Biochemist: Which surface does this antibody Fv cover on its target, a bacterial YbjN domain-containing protein?

Target: MSRTVEDVERYLAQLDRTFENDGGTFLLTGREGTPPIALRVDPPVVAVRVAIGPVPSDEAHQLRVLRRLLEYNATDLLHASYGIEDRTIVLSAGLVLDNLDANELEATLADIDLALARHVPTLHDMALH

Starting Fv: VH: DVQLQESGPSLVKPSQTLSLTCSVTGDFIGWDYVSWIRKFPGNRLEYMGFVLEFGISYYNPSLKSRISITRDTSKNQYYLDLNSVTTEDTATYYCANYALDYWGQGTLVTVSA VL: DIVLTQSPATLSVTPGNSVSLSCRASQSVKSSLHWYQQKSHESPRLLIKYTNKLASGIPSRFSGSGSGTDFTLSINSVETEDFGMYFCQQSKQLQRTFGGGTKLEIK

Folding the sequences together gives this model.
């Protein structure tokens, strides 16, 4: 059974997430001190994205940050992954609407919450120093 | 450090569009998003909204029909457009980062015939 | 919208004395309550984030407490540079809102 925008909204409420819904685009408040999470219901999928920050312009910093992103993808993330879109570092995930349940959404959001809490401070520091 | 600076006209006529630019310098603002806030005469602060990557913006529901917030990442500039202004839109306009811990200097915009 | 009500509207104090400013939210904001100072002709300055976390560069005489709907900003031994407006702000919702402010003035 393919889930609807209303089903996804119900799941987010069950997970005690604070959000705004605009026609199937959900904007979730992040956990304390983290950026907002964008979640778009775009049948047949739900796309989840967080813009983390720009790829560093300094080559040495860029190399360190990009290597770390690949390491995080391999070791720390189960449902989400880092990538680059238009020189922006993005953490993203996709879920299929067919038979989607709250547990699958919860697991994906947990990956993102963990990444934002654990990875972003380190990445930010590496981009500077 | 991060620095934000608002620019644009200080006087706008009723029914026109108020257009402001926020210019951002420093390495850290790219890891954050720009918000627009205004302060009315009488010290009332109002959050207006922010712009996110991926073509997504958040707007204060009271302004949603009249407001547009956009960005040009290549220039580190963020834009506020407020359509159909009235004298009630007279305020000091600020840009700030998403967490609201870095603010611009503010620019007073007067809406007057 | 979450309404933030600050009290008192004006607080007169002699430098050296301590004060407390109140902010009450119309519904729980958990810990997502922040405090700002704004002096004449200046931009707002973050003092306290997330109820009780001192912002960078802010003197330790500033502190925050509370939870849910009731929050307090405390200033120990007010200095002459502390006079001005103080605002609370919630970030529990995407529609952030500010309190009406408390004016701290010399007695």
């Amino acid at each position: 059974m393919s889930r609807t925008v209303e089903d996804v909204e119900r799941y987010l409420a069950q997970l005690d997430r604070t959000f705004e819904n605009d026609g199937g685009t959900f904007l979730l408040t992040g956990r304390e001190g983290t950026p907002p999470i964008a979640l778009r219901v775009d049948p047949p999928v739900v796309a989840v994205r967080v813009a983390i920050g720009p790829v560093p312009s300094d080559e040495a910093h860029q190399l360190r940050v990009l290597r770390r992103l690949l390491e995080y993808n391999a070791t720390d993330l189960l449902h989400a992954s880092y990538g680059i879109e238009d020189r922006t570092i993005v953490l993203s995930a996709g879920l299929v609407l067919d038979n989607l349940d709250a547990n699958e959404l919860e697991a994906t959001l947990a990956d993102i919450d963990l990444a934002l809490a654990r990875h972003v401070p380190t990445l930010h520091d590496m981009a500077l120093h | 450090d991060v620095q934000l600076q608002e620019s644009g006209p200080s006087l706008v006529k009723p029914s026109q569009t108020l257009s402001l630019t926020c210019s951002v310098t420093g390495d850290f603002i790219g890891w954050d998003y720009v918000s627009w806030i205004r302060k009315f005469p009488g010290n009332r602060l109002e959050y207006m909204g922010f712009v996110l990557e991926f073509g997504i913006s958040y707007y204060n529901p009271s302004l949603k029909s009249r407001i547009s917030i956009t960005r040009d990442t290549s220039k580190n500039q963020y834009y506020l457009d407020l359509n159909s202004v009235t004298t009630e839109d007279t305020a000091t306009y600020y840009c700030a980062n998403y967490a609201l811990d870095y603010w611009g200097q503010g620019t007073l915009v007067t809406v007057s015939a | 919208d979450i309404v933030l009500t600050q009290s008192p509207a004006t607080l007169s104090v002699t430098p050296g004395n301590s004060v407390s400013l109140s902010c009450r939210a119309s519904q729980s904001v958990k810990s997502s309550l922040h405090w700002y100072q704004q002096k004449s002709h200046e931009s707002p300055r973050l003092l306290i984030k997330y109820t009780n976390k001192l912002a960078s560069g802010i003197p330790s005489r500033f502190s925050g407490s509370g939870s849910g709907t009731d929050f307090t900003l405390s200033i120990n031994s007010v200095e002459t540079e502390d006079f001005g407006m103080y605002f609370c702000q919630q970030s529990k919702q995407l529609q952030r809102t500010f309190g009406g402010g408390t004016k701290l003035e010399i007695k």

Structural biologist: It covers several strands, adjoining loops and part of a helix. All structures and binding outcomes here are computational predictions, not experimental measurements. Numbering runs sequentially along each chain, not by an antibody scheme. Binder residues are marked heavy or light; unmarked ones are the target's.

Biochemist: In the computational model, does heavy E53R, in CDR-H2, tighten or loosen the complex?

Structural biologist: It loosens the modelled complex greatly. The glutamate rests against A51 and T88, whereas the mutant has no reliable placement. A longer, positive side chain may not suit that spot. The starting design remains the parent.

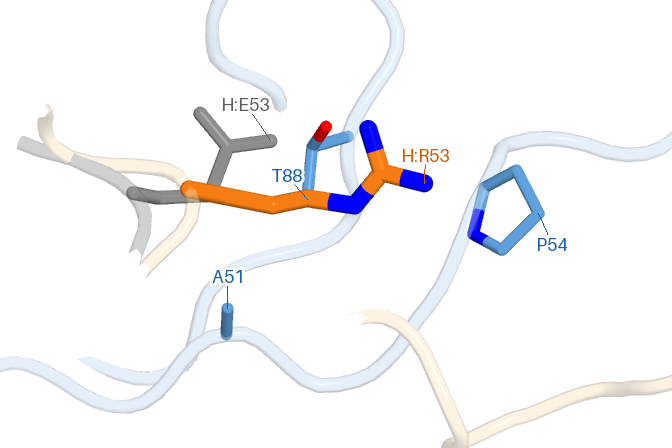
Heavy E53R near A51, P54 and T88, with the old side chain gray, the new one orange and target residues blue. Throughout, dashed lines are the polar contacts of just the one model drawn; the description keeps to bonds found in a majority of the models.

Biochemist: Will the target be bound less tightly after light Y50R, in CDR-L2?

Structural biologist: Yes, far less tightly, by prediction. The tyrosine lies against E32 and G33 and hydrogen-bonds to the G33 backbone. Arginine keeps only the E32 contact, and two salt bridges disappear: light K53 to E32 and heavy K64 to D22. The ring probably fits this loop better, so the parent stays.

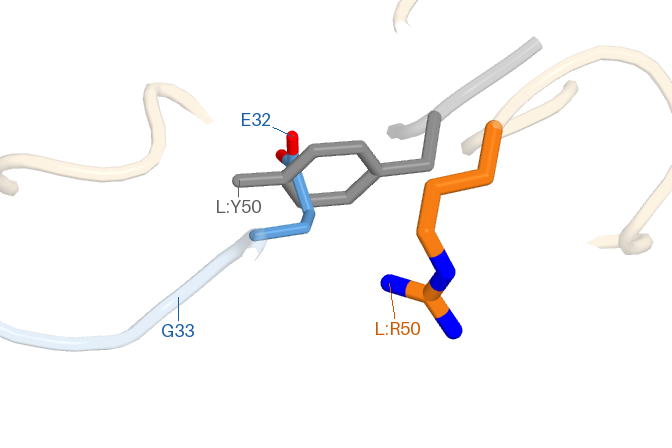
Light Y50R beside E32 and G33.

Biochemist: Would heavy F28V, F50R and Y98W with light L94N disrupt binding?

Structural biologist: Yes, predicted binding is severely disrupted. In the parent, heavy F28 has no steady contact, heavy F50 touches L27 and P36, heavy Y98 touches P36, and light L94 meets E20, L27 and T29. The mutant cannot be positioned with confidence and is dropped. Polar replacements may spoil the hydrophobic packing, but no single edit can be blamed.

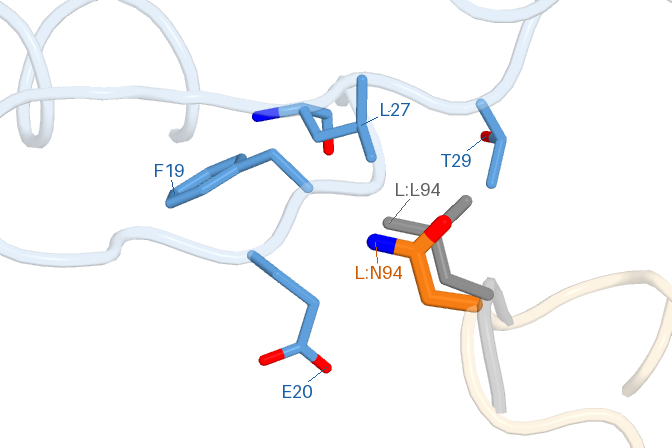
Light L94N near F19, E20, L27 and T29, with the mutant laid onto the parent's pose.

Biochemist: Could light L94R alone, in CDR-L3, give a tighter hold?

Structural biologist: No, the computed hold is much looser. Arginine gains a salt bridge to E20 and still touches L27, but loses T29. The binder shifts, breaking the bridges from light K30 to D16 and heavy K64 to D22. A compact hydrophobic side chain seems worth more here than a new charge pair, and leucine stays.

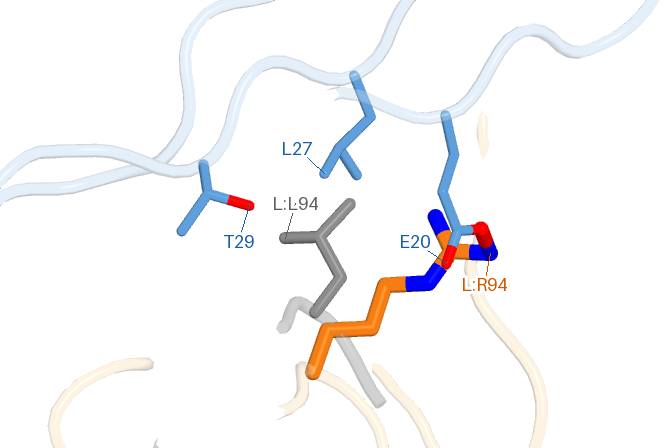
Light L94R with E20, L27 and T29.

Biochemist: Compare heavy Y58H, in CDR-H2, with the parent: which binds more tightly?

Structural biologist: The mutant, according to the prediction. Tyrosine simply leans on E20, while histidine also hydrogen-bonds to it. Heavy F54 gains contact with E85, although the heavy K64 bridge to D22 goes. The smaller ring plausibly puts a donor where the carboxylate can use it. This becomes the parent.

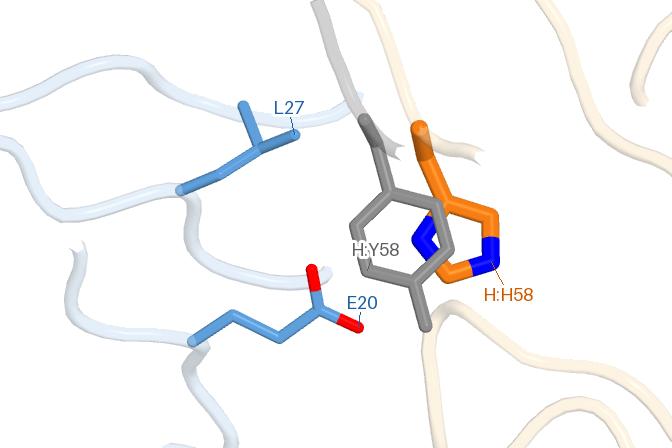
Heavy Y58H near E20 and L27.

Biochemist: Do heavy A99N and light K53R together tighten or loosen the complex?

Structural biologist: They tighten the modelled complex. In CDR-H3, the alanine has no steady contact, but asparagine reaches G33 and hydrogen-bonds to its backbone. In CDR-L2, arginine preserves lysine's salt bridge to E32. Heavy W31 and E53 shed some contacts. The extra bond to the loop is a plausible cause, though neither edit is seen alone. Both carry forward.

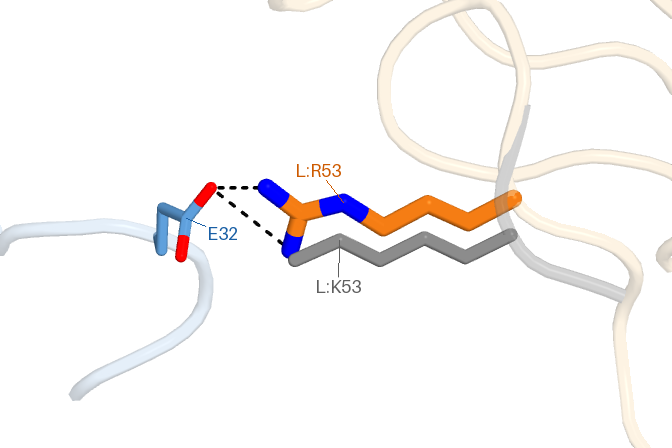
Light K53R beside E32.

Biochemist: Will the target be bound less tightly after heavy F28E, W31F and F54L with light Q93T?

Structural biologist: No, it is predicted to be bound more tightly. In CDR-H1, heavy E28 reaches L128, where phenylalanine has no steady partner. Heavy F31 keeps tryptophan's contacts with I52, G53, P54, L123, H124 and A127, loses V120, and hydrogen-bonds to H124 through its own backbone. Heavy L54 adds E85 and T88 to the R49, A51 and V90 that phenylalanine touches. Light T93 settles against T18, which glutamine only grazes. Smaller side chains may seat better, but credit cannot be divided. All four join the parent.

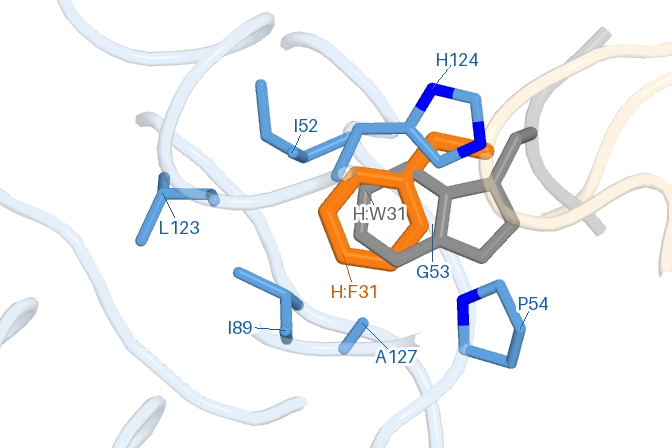
Heavy W31F among I52, G53, P54, I89, L123, H124 and A127.

Biochemist: Would heavy F31Y and Y33L disrupt binding?

Structural biologist: Yes, badly, in the model. The parent's heavy F31 sits between strand and helix, and heavy Y33 hydrogen-bonds to the backbone of A51 and I52. In the mutant the binder shifts: heavy Y31 bonds to the G33 backbone, and heavy L33 lies on P36. Leucine's side chain cannot hydrogen-bond, and the added hydroxyl may not suit a largely nonpolar site. Neither edit is kept.

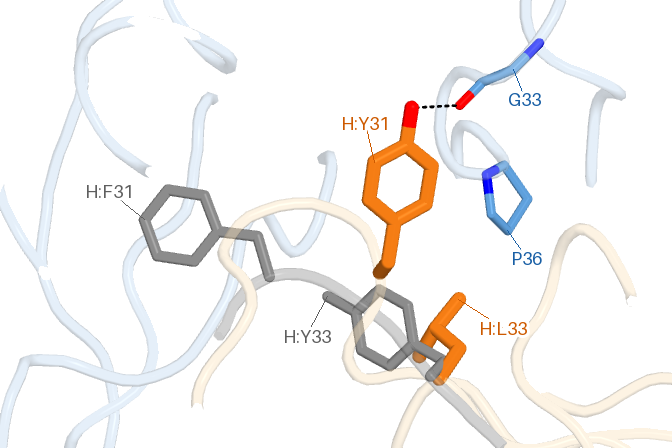
Heavy F31Y and Y33L near G33 and P36, with the parent laid onto the new pose.

Biochemist: Could heavy F50A with light L94H give a tighter hold?

Structural biologist: No, a far looser one is expected. Alanine removes the ring that meets P36, and histidine puts a polar ring where leucine meets E20, L27 and T29. Lost hydrophobic packing is a reasonable guess, but no dependable arrangement emerges to check it. The parent stands.

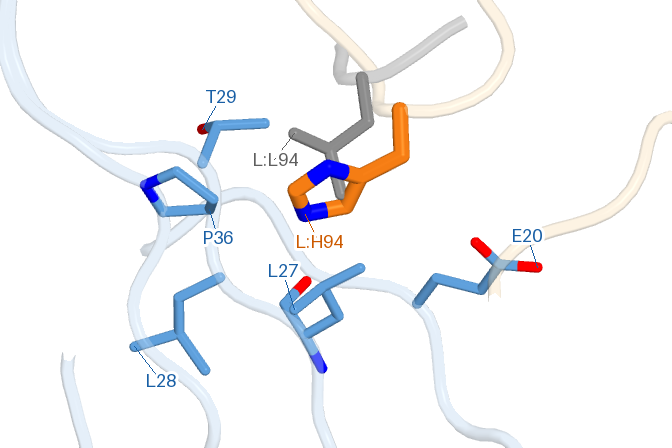
Light L94H near E20, L27, L28, T29 and P36.

Biochemist: Which binds more tightly, the parent or a mutant with heavy L52A and S57G, both in CDR-H2?

Structural biologist: The parent is predicted to, and it stays. Heavy L52 rests on P36, whereas alanine merely brushes L27. Serine and glycine at heavy 57 both make only glancing contact. The binder shifts, heavy F31 leaves I52 and G53, and heavy E28 leaves L128. Less bulk and a more flexible loop could each contribute.

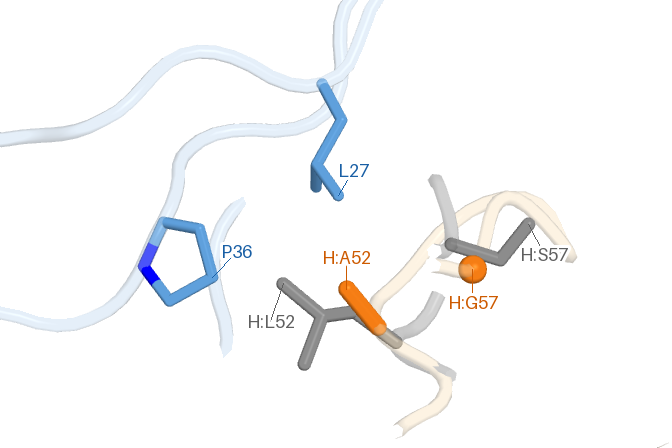
Heavy L52A and S57G near L27 and P36, with the parent laid onto the new pose.

Biochemist: Do heavy F50H and E53R tighten or loosen the complex?

Structural biologist: They loosen it greatly in the model and are not kept. The original residues touch P36 and T88 respectively, while the mutant's position is uncertain. Heavy E53R alone fares similarly on the starting design, so this says little about the histidine.

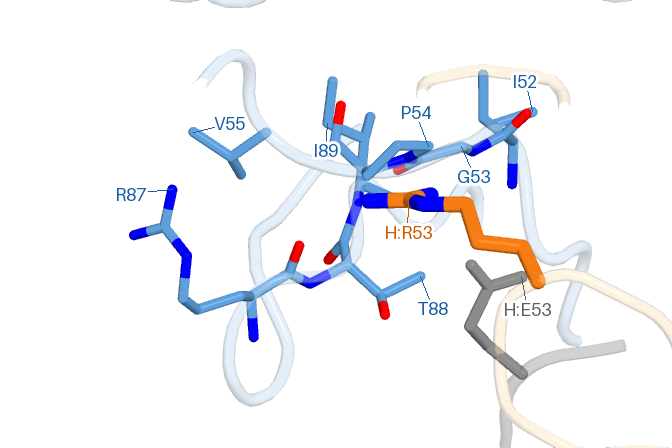
Heavy E53R near P54, R87, T88 and neighbouring residues, with the mutant laid onto the parent's pose.

Biochemist: Will the target be bound less tightly after heavy L54M with light Y50N, K92G and L94T?

Structural biologist: Yes, much less tightly, the prediction says. The edits alter heavy L54's fit around A51 and V90, remove the light Y50 ring from E32 and shorten light L94 beside L27. Light K92 bonds to T29 through its backbone, which glycine could in principle still do. Without a trustworthy docked structure the cause is unresolved, and the parent remains.

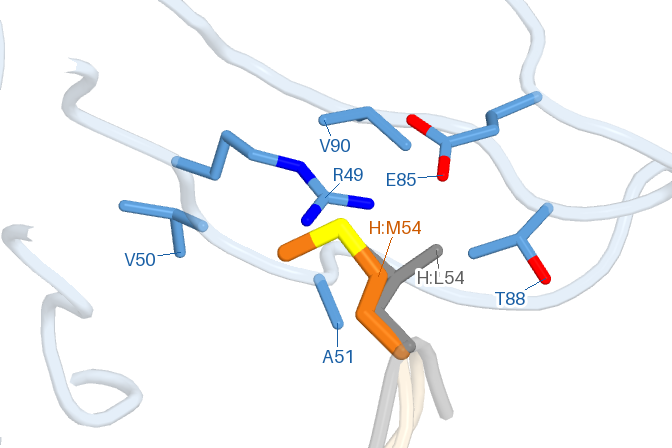
Heavy L54M near R49, A51, E85, T88 and V90, with the mutant laid onto the parent's pose.

Biochemist: Would heavy E28D and Y33R disrupt binding?

Structural biologist: Yes, predicted binding weakens, so both are dropped. Aspartate still touches L128. Arginine keeps tyrosine's bond to the A51 backbone but not the one to I52, and heavy F31 loses its H124 bond and A127 contact. A rigid ring may brace CDR-H1 better, though the aspartate could share the blame.

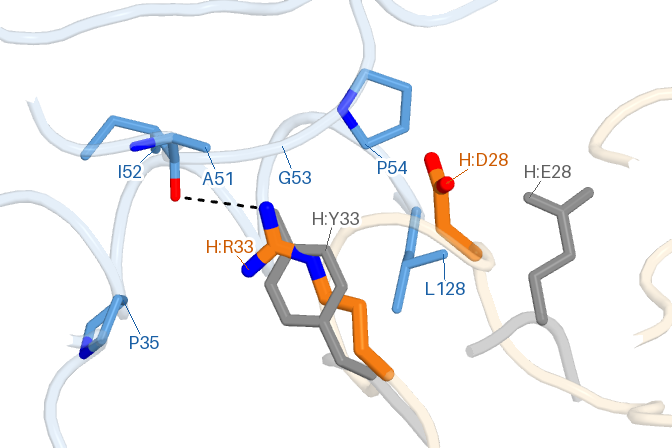
Heavy Y33R and E28D near A51, I52 and L128.

Biochemist: Could light R53S with light L94K give a tighter hold?

Structural biologist: No, the modelled hold is much looser, with no convincing placement. Serine cannot make arginine's salt bridge to E32, and lysine brings a charge to leucine's spot beside L27, recalling light L94R. Either could matter. The parent is unchanged.

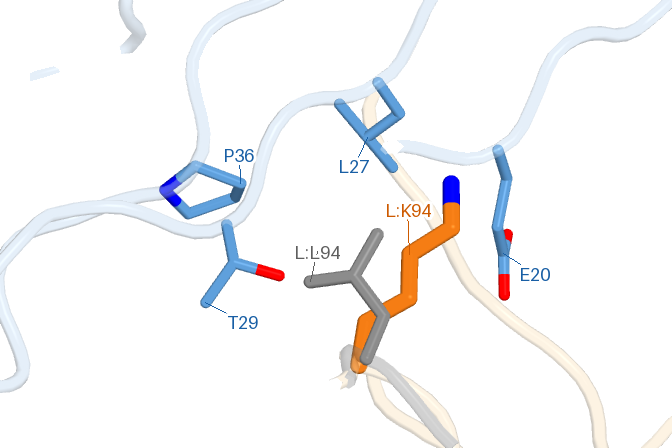
Light L94K near E20, L27, T29 and P36, with the mutant laid onto the parent's pose.

Biochemist: Compare the parent with heavy Y33S and F50Y plus light S91H and L94H: which binds more tightly?

Structural biologist: The parent, by a wide predicted margin. The mutant docks differently. Heavy S33 and Y50 give up the strand backbone bonds and P36 to skim R10 and A13. Light H91 bonds to E9, whereas serine grazes T29, and light H94 trades leucine's partners for F19. These new contacts apparently cannot replace the old ones, so none of the edits is kept.

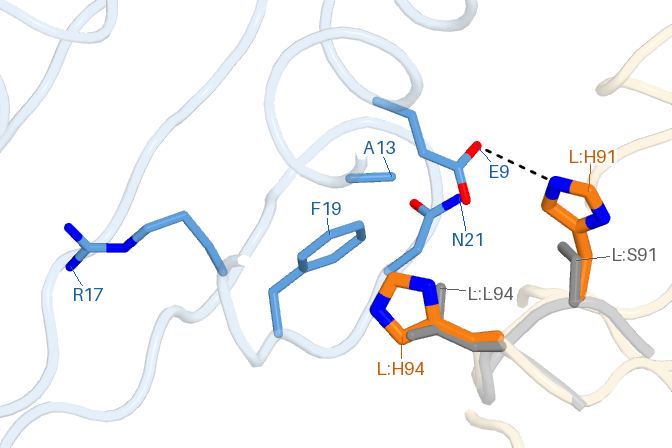
Light L94H and S91H near E9, A13, R17, F19 and N21, with the parent laid onto the new pose.

Biochemist: Which design is best overall?

Structural biologist: The one carrying heavy F28E, W31F, F54L, Y58H and A99N with light K53R and Q93T. Its predicted binding is far better than the starting design's, and its interface is modelled with confidence.

Final Fv: VH: DVQLQESGPSLVKPSQTLSLTCSVTGDEIGFDYVSWIRKFPGNRLEYMGFVLELGISHYNPSLKSRISITRDTSKNQYYLDLNSVTTEDTATYYCANYNLDYWGQGTLVTVSA VL: DIVLTQSPATLSVTPGNSVSLSCRASQSVKSSLHWYQQKSHESPRLLIKYTNRLASGIPSRFSGSGSGTDFTLSINSVETEDFGMYFCQQSKTLQRTFGGGTKLEIK

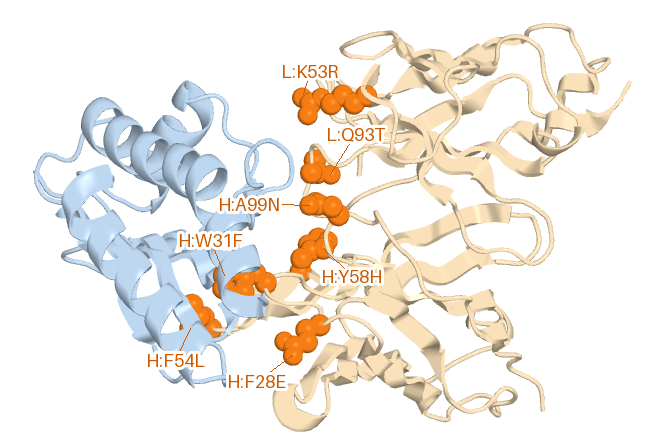
The final complex, with the target pale blue, the binder pale orange and side chains that differ from the start as orange spheres.

Biochemist: So what does this target want from a binder?

Structural biologist: The predictions favor hydrophobic packing framed by well-placed polar bonds. Packing comes from phenylalanine at heavy 31 between strand and helix, leucine at heavy 54 over A51 and V90, heavy F50, L52 and Y98 around P36, and light L94 against L27. Among polar partners, they favor heavy Y33 for the A51 and I52 backbone, heavy H58 for E20, light Y50 and heavy N99 for the G33 backbone, and a positive side chain at light 53 for E32. Many of these preferences rest on combined edits and are tentative.

The clearest things to avoid are arginines at heavy 53, light 50 and light 94, each strongly unfavorable alone in the models. The predictions also discourage combinations that replace heavy Y33, heavy F50 or light L94, and new contacts that come at the cost of shifting the binder off its seat.